Side-chain substitutions in a minibinder against pullulanase

The target is pullulanase from Bacillaceae, possibly a single domain of it: MEITSHTVEKIEDPTGILIGDRYEFILQIEVPEDDDLYSEKGVYLKAIIAAVDDAVRVAQYQFFENVTNEYIDLELEDDEKEFIADYCKQQLE

The starting minibinder is: SPPKRKEYTEKEINELLEKLEREGIEFILKFKKAVAKGNKKEQKHILWLFLMGVREFLGIRSRNSIRRLLFKILKKHGIKLLISEEDIDKVLKQ

All structures and binding changes here are computer predictions, not laboratory measurements.

The first design is R5S+L49I. The binder's Arg5, in its N-terminal loop, only grazes target Tyr71, while Leu49 in helix 2 rests against target Asp13, Ile17 and Leu18. Predicted affinity rises, and this becomes the parent sequence, the one on which further substitutions are made. Ile49 keeps the same partners, while Ser5 hydrogen bonds to target Asp73 through both backbone and side chain. The binder's Ser1 and Pro2 also gain contacts, so a better-anchored loop may explain the gain, although neither substitution is tested alone.

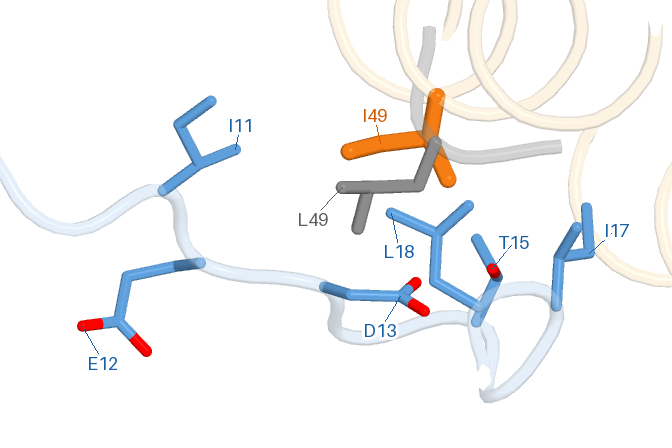
L49I near target Asp13, Ile17 and Leu18, with the old side chain gray, the new one orange and target residues blue. These views use one predicted model apiece and draw its polar contacts as dashes; only those that persist from model to model count as bonds in the text.

Next comes H45N+I46E, in helix 2. His45 hydrogen bonds to the backbone of target Glu12 and touches Pro14, and Ile46 lies against target Thr15. Predicted affinity falls sharply. Asn45 finds no lasting partner. Glu46 hydrogen bonds to target Thr15 but sits close to Asp13, so repulsion between negative charges probably compounds the loss of the histidine's contacts.

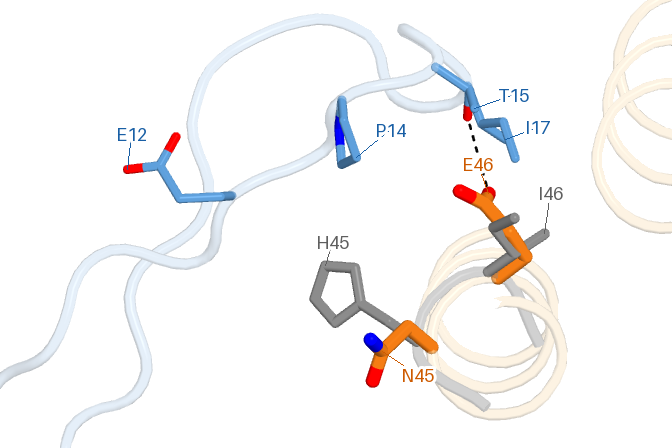
H45N+I46E beside target Glu12, Pro14 and Thr15.

P2R+S5T changes the N-terminal loop, where Pro2 lies along target Glu75, Leu76 and Glu77, and Ser5 bonds to target Asp73. This design comes out far ahead in the prediction and becomes the parent sequence. Arg2 forms salt bridges with target Asp35 and Glu80, hydrogen bonds with Asp36 and Glu75, and touches Leu37 and Leu74. Thr5 keeps the serine's bonds, and the binder's Pro3 now pairs backbone to backbone with target Glu75. A long, positive side chain seems well suited to this acidic patch, though the threonine may contribute too.

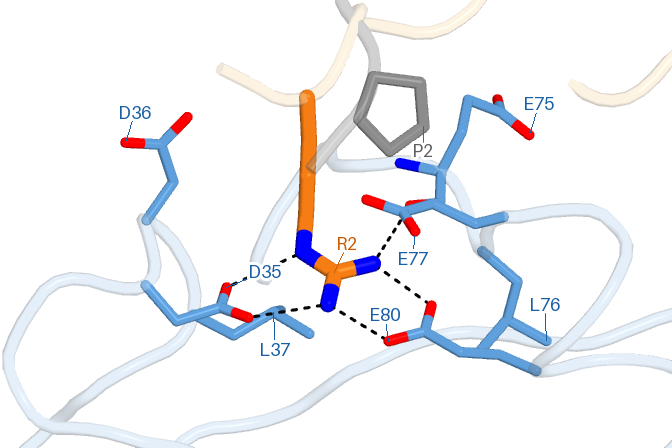
P2R among target Asp35, Asp36, Glu75 and Glu80.

In K30D+R63V, two positive residues are replaced. Lys30 in helix 1 hydrogen bonds to the backbone of target Gly16 and touches Ile17, while Arg63 in helix 3 bonds to target Gln62 and leans on Tyr71. Predicted affinity is lower. The new residues still touch target Ile17 and Tyr71, but the hydrogen bonds are gone, a plausible cost. The added negative charge may also suit this acidic target poorly.

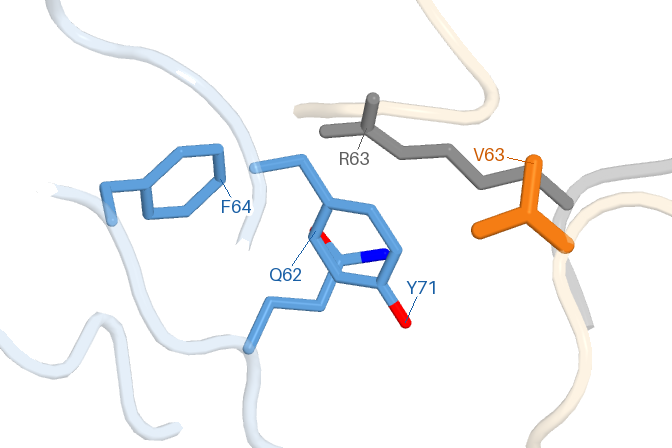
R63V near target Gln62, Phe64 and Tyr71.

R2I+F50Y alters Arg2, the partner of target Asp35 and Glu80, and Phe50, which meets target Ile17 from helix 2. The design is predicted to bind much worse. Tyr50 retains the phenylalanine's contact, whereas Ile2 lies against target Glu75 and Glu77, and the binder's Pro3 and Lys4 lose their hold. Isoleucine cannot form salt bridges, which is the likelier explanation.

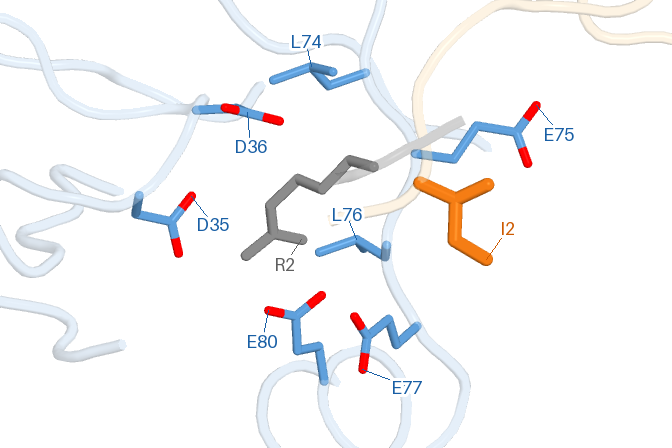
R2I with target Asp35, Glu75, Glu77 and Glu80.

The next pair is G53S+R61F. Gly53 in helix 2 hardly reaches target Ile17 and Leu18. Arg61, in the following loop, hydrogen bonds to the backbone of target Tyr61 and forms a salt bridge with Glu75. Predicted affinity falls steeply. Ser53 remains marginal, and Phe61 merely rests on target Gln60. An aromatic ring supplies neither the charge nor the hydrogen bond donors of arginine, which probably accounts for much of the drop.

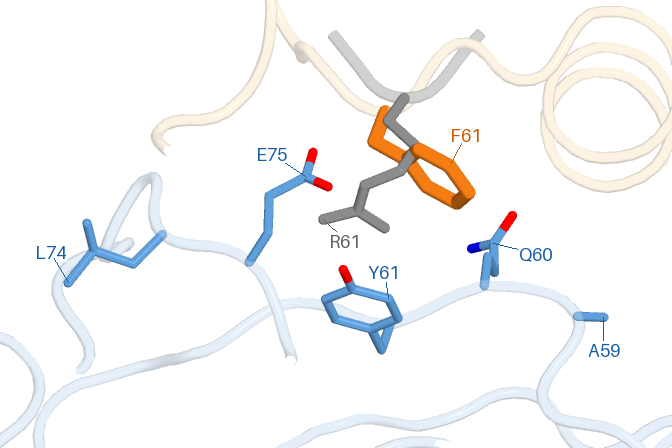
R61F beside target Gln60, Tyr61 and Glu75.

F31I+E56L replaces Phe31 in helix 1, which brushes target Ile17, and Glu56 in helix 2, which forms salt bridges with target Arg22 and Arg57 and touches Ala59. It comes out far behind in the prediction. Ile31 sits more firmly on target Ile17, but Leu56 only leans against target Arg57. Leaving the arginines without their negative partner likely outweighs any improved packing.

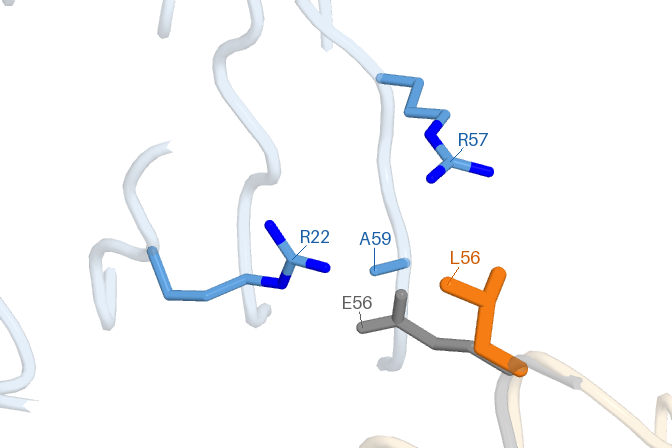
E56L facing target Arg22, Arg57 and Ala59.

Both substitutions in M52Q+R55M lie in helix 2. Met52 nestles against target Ile11, Arg22 and Ile48, and Arg55 against target Gln60. Predicted affinity is about the same, so the parent sequence stays. Gln52 keeps only target Ile48, and Met55 scarcely reaches target Gln60. New packing by the binder's Trp48 and Ile49 may offset these losses.

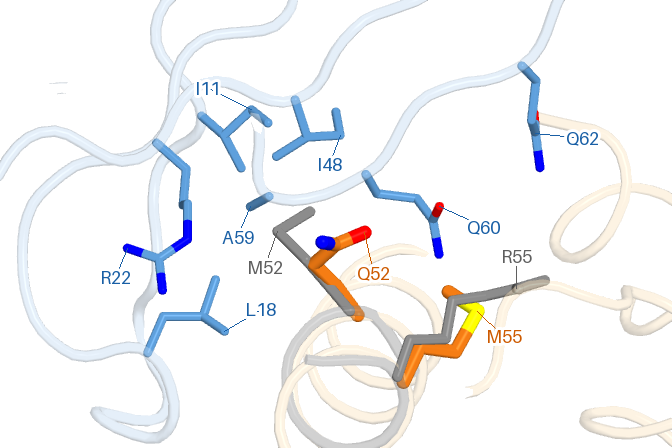
M52Q+R55M near target Ile11, Arg22, Ile48 and Gln60.

H45F+E56D swaps the histidine that contacts target Glu12 and Pro14 and shortens the glutamate paired with target Arg22 and Arg57. The prediction is essentially level, and neither substitution is kept. Asp56 preserves the salt bridges, suggesting that charge matters more than length here. Phe45 gives up the hydrogen bond but still covers target Pro14, so a ring may be enough at that position.

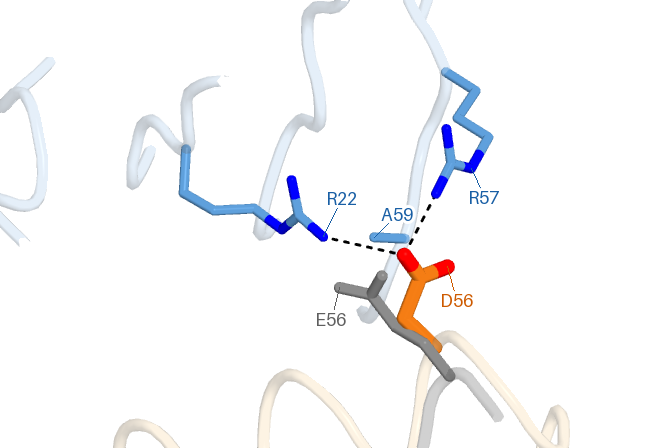
E56D with target Arg22, Arg57 and Ala59.

E56Q+Q94I changes the same salt-bridging glutamate along with the binder's C-terminal Gln94, which lies loosely near target Lys46 and Gln62. This design is predicted to bind worse. Ile94 stays peripheral, and Gln56 hydrogen bonds to target Arg22 and Arg57. Glutamine has nearly the shape of glutamate without its charge, so the result again points to electrostatic attraction.

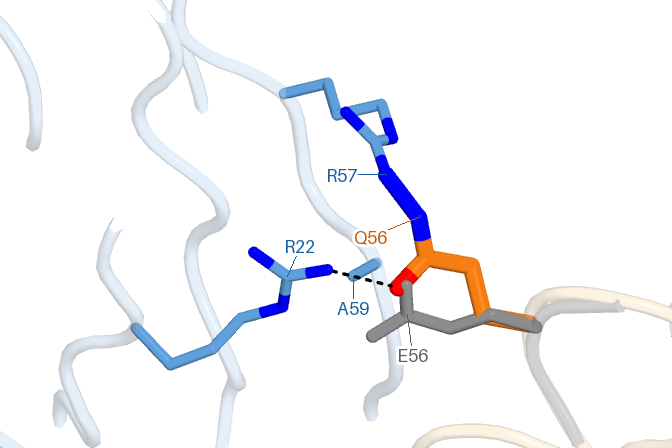
E56Q beside target Arg22, Arg57 and Ala59.

In A34V+K93H, the original Ala34 in helix 1 touches target Thr15, and Lys93 in helix 4 skims target Gln62 and Phe64. Predicted affinity hardly moves, and the parent sequence is retained. Val34 and His93 have the same neighbors as before, so the extra bulk of valine apparently reaches nothing new.

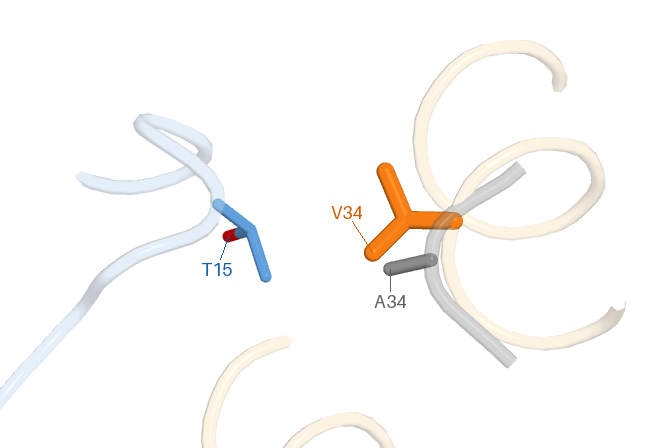
A34V next to target Thr15.

R2E+K4Q returns to the N-terminal loop, where Arg2 pairs with target Asp35 and Glu80, and Lys4 rests on target Asp73. Predicted affinity is far lower. Glu2 loses the salt bridges and sits near the negative charge of target Glu77, while Gln4 makes little contact. The binder's Pro3 also loses its backbone hydrogen bond. Lost attraction and new repulsion probably act together.

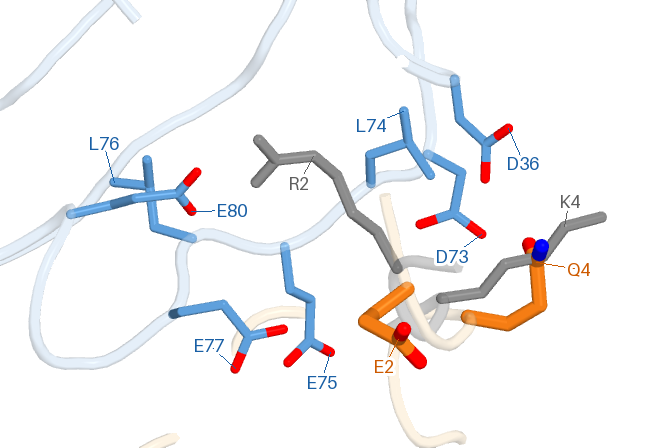
R2E+K4Q among target Asp73, Glu75, Glu77 and Glu80.

P3K+E56T replaces Pro3, whose backbone bonds to target Glu75, and Glu56, the partner of target Arg22 and Arg57. The design ends up far behind in the prediction. Lys3 keeps the proline's contacts, which is reasonable for a bond made by the main chain. Thr56, short and neutral, hardly reaches target Arg57 and Ala59, making the missing salt bridges the stronger suspect.

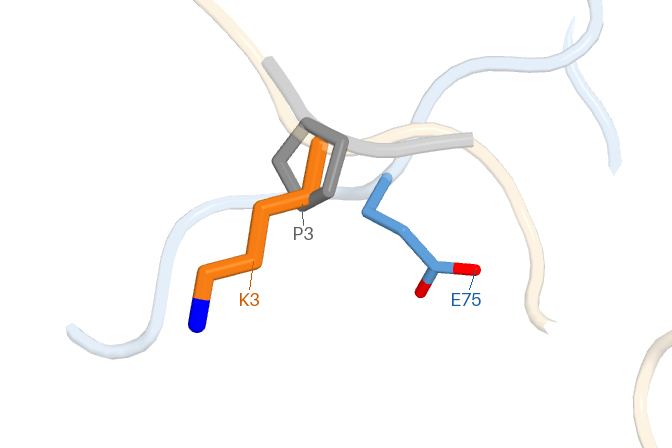
P3K alongside target Glu75.

A34F+L92I changes Ala34, which sits on target Thr15, and Leu92 in helix 4, which only grazes target Gln62. Predicted affinity is higher, and this design becomes the parent sequence. Phe34 spans target Pro14 as well as Thr15, and aromatic rings often stack well on proline. That offers a likely reason, but the credit may be shared: although Ile92 remains marginal, the backbone of the binder's Gln94 gains a hydrogen bond to target Gln62.

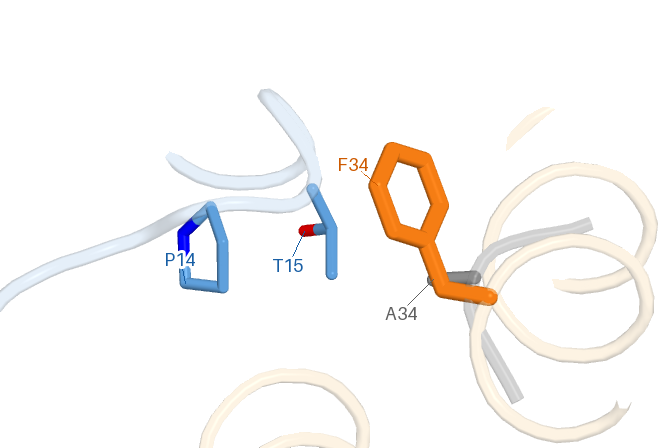
A34F beside target Pro14 and Thr15.

R2S+K4H exchanges the arginine bridging target Asp35 and Glu80 and the lysine lying on target Asp73. Predicted affinity falls. Ser2 hydrogen bonds to the backbone of target Glu75, and His4 to that of target Asp73. These bonds seem unable to replace the salt bridges lost at position 2 and between the binder's Arg61 and target Glu75.

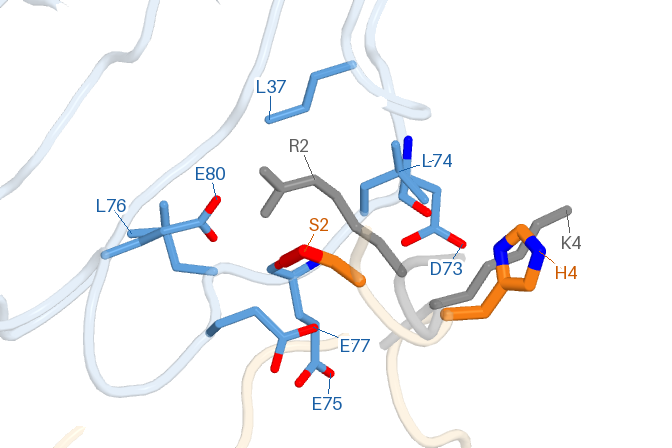
R2S+K4H near target Asp73, Leu74, Glu75 and Glu80.

R2Y+R63V replaces Arg2, in the target's acidic patch, and Arg63, which contacts target Gln62 and Tyr71. The result is predicted to bind far worse. Tyr2 reaches target Asp35 and Glu80, but with hydrogen bonds in place of salt bridges, and Val63 is almost out of contact. Removing positive charge at both sites probably contributes.

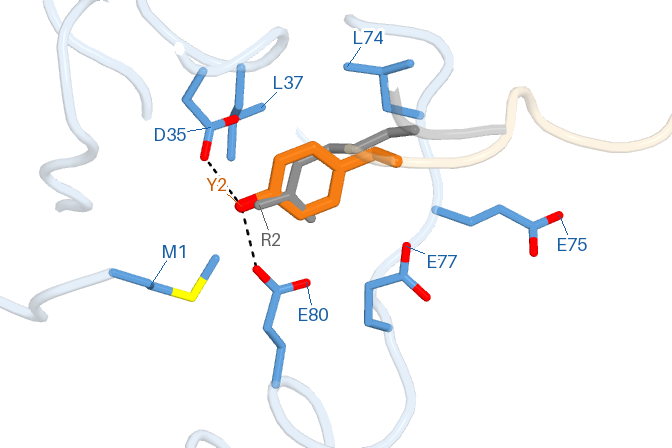
R2Y with target Asp35, Leu74 and Glu80.

R2Y+G53F combines the same substitution of the salt-bridging Arg2 with one at Gly53, which sits just at the edge of target Ile17 and Leu18. It comes out behind in the prediction, leaving the parent sequence in place. Phe53 settles against target Ile17, but here Tyr2 touches only target Glu75, and the binder's Pro3 and Thr5 lose backbone hydrogen bonds. The added packing apparently cannot make up for a loosened loop.

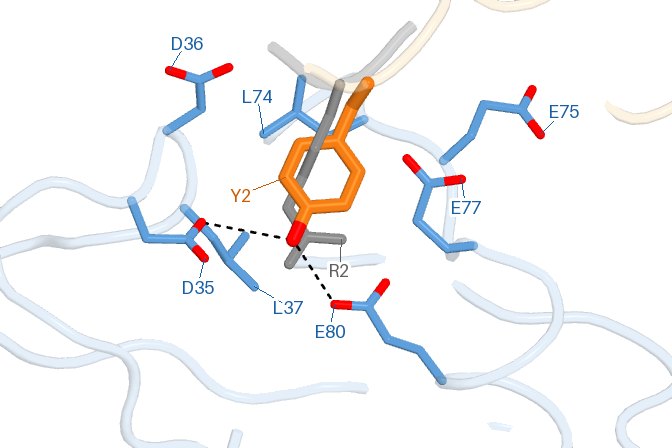
R2Y near target Asp35, Glu75 and Glu80.

The best design in the series therefore carries P2R+R5T+A34F+L49I+L92I relative to the start. Its predicted affinity is far higher than the starting design's, and its interface is modelled with confidence. Its sequence is: SRPKTKEYTEKEINELLEKLEREGIEFILKFKKFVAKGNKKEQKHILWIFLMGVREFLGIRSRNSIRRLLFKILKKHGIKLLISEEDIDKVIKQ

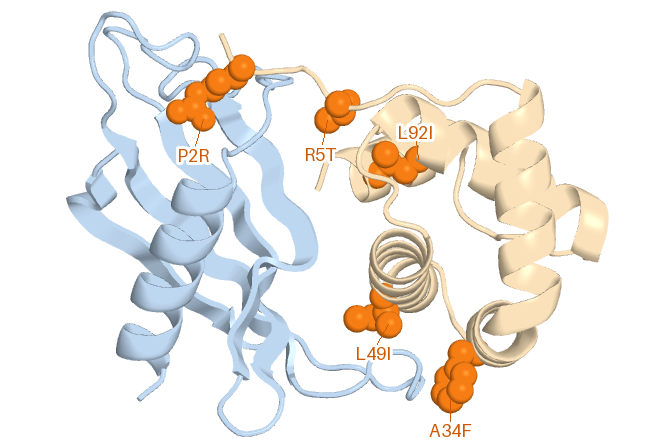
The whole final complex, with the target pale blue, the binder pale orange and side chains that differ from the start as orange spheres.

The predictions favor a binder that matches this target's charges patch by patch. Position 2 does best with arginine, facing target Asp35 and Glu80, and every design that replaces it comes out behind. Beside it, the backbone of Pro3 and a small hydroxyl side chain at position 5 hold the loop against target Glu75 and Asp73. Arginine is also favored at binder positions 61 and 63. Position 56 calls for the opposite charge, either glutamate or aspartate, to meet target Arg22 and Arg57.

Along the target stretch from Ile11 to Leu18, the predictions favor largely nonpolar cover: phenylalanine at binder position 34, a ring at 45, and hydrophobic side chains at 27, 46, 48, 49 and 50, though 27 and 48 are never varied. Binder positions 52, 55 and 93 appear more tolerant. Because the substitutions come in pairs, each single-position preference is an inference. Taken together, the predictions argue against acidic side chains near target Asp13 or Glu77, and against trading a salt bridge for neutral hydrogen bonds or hydrophobic bulk.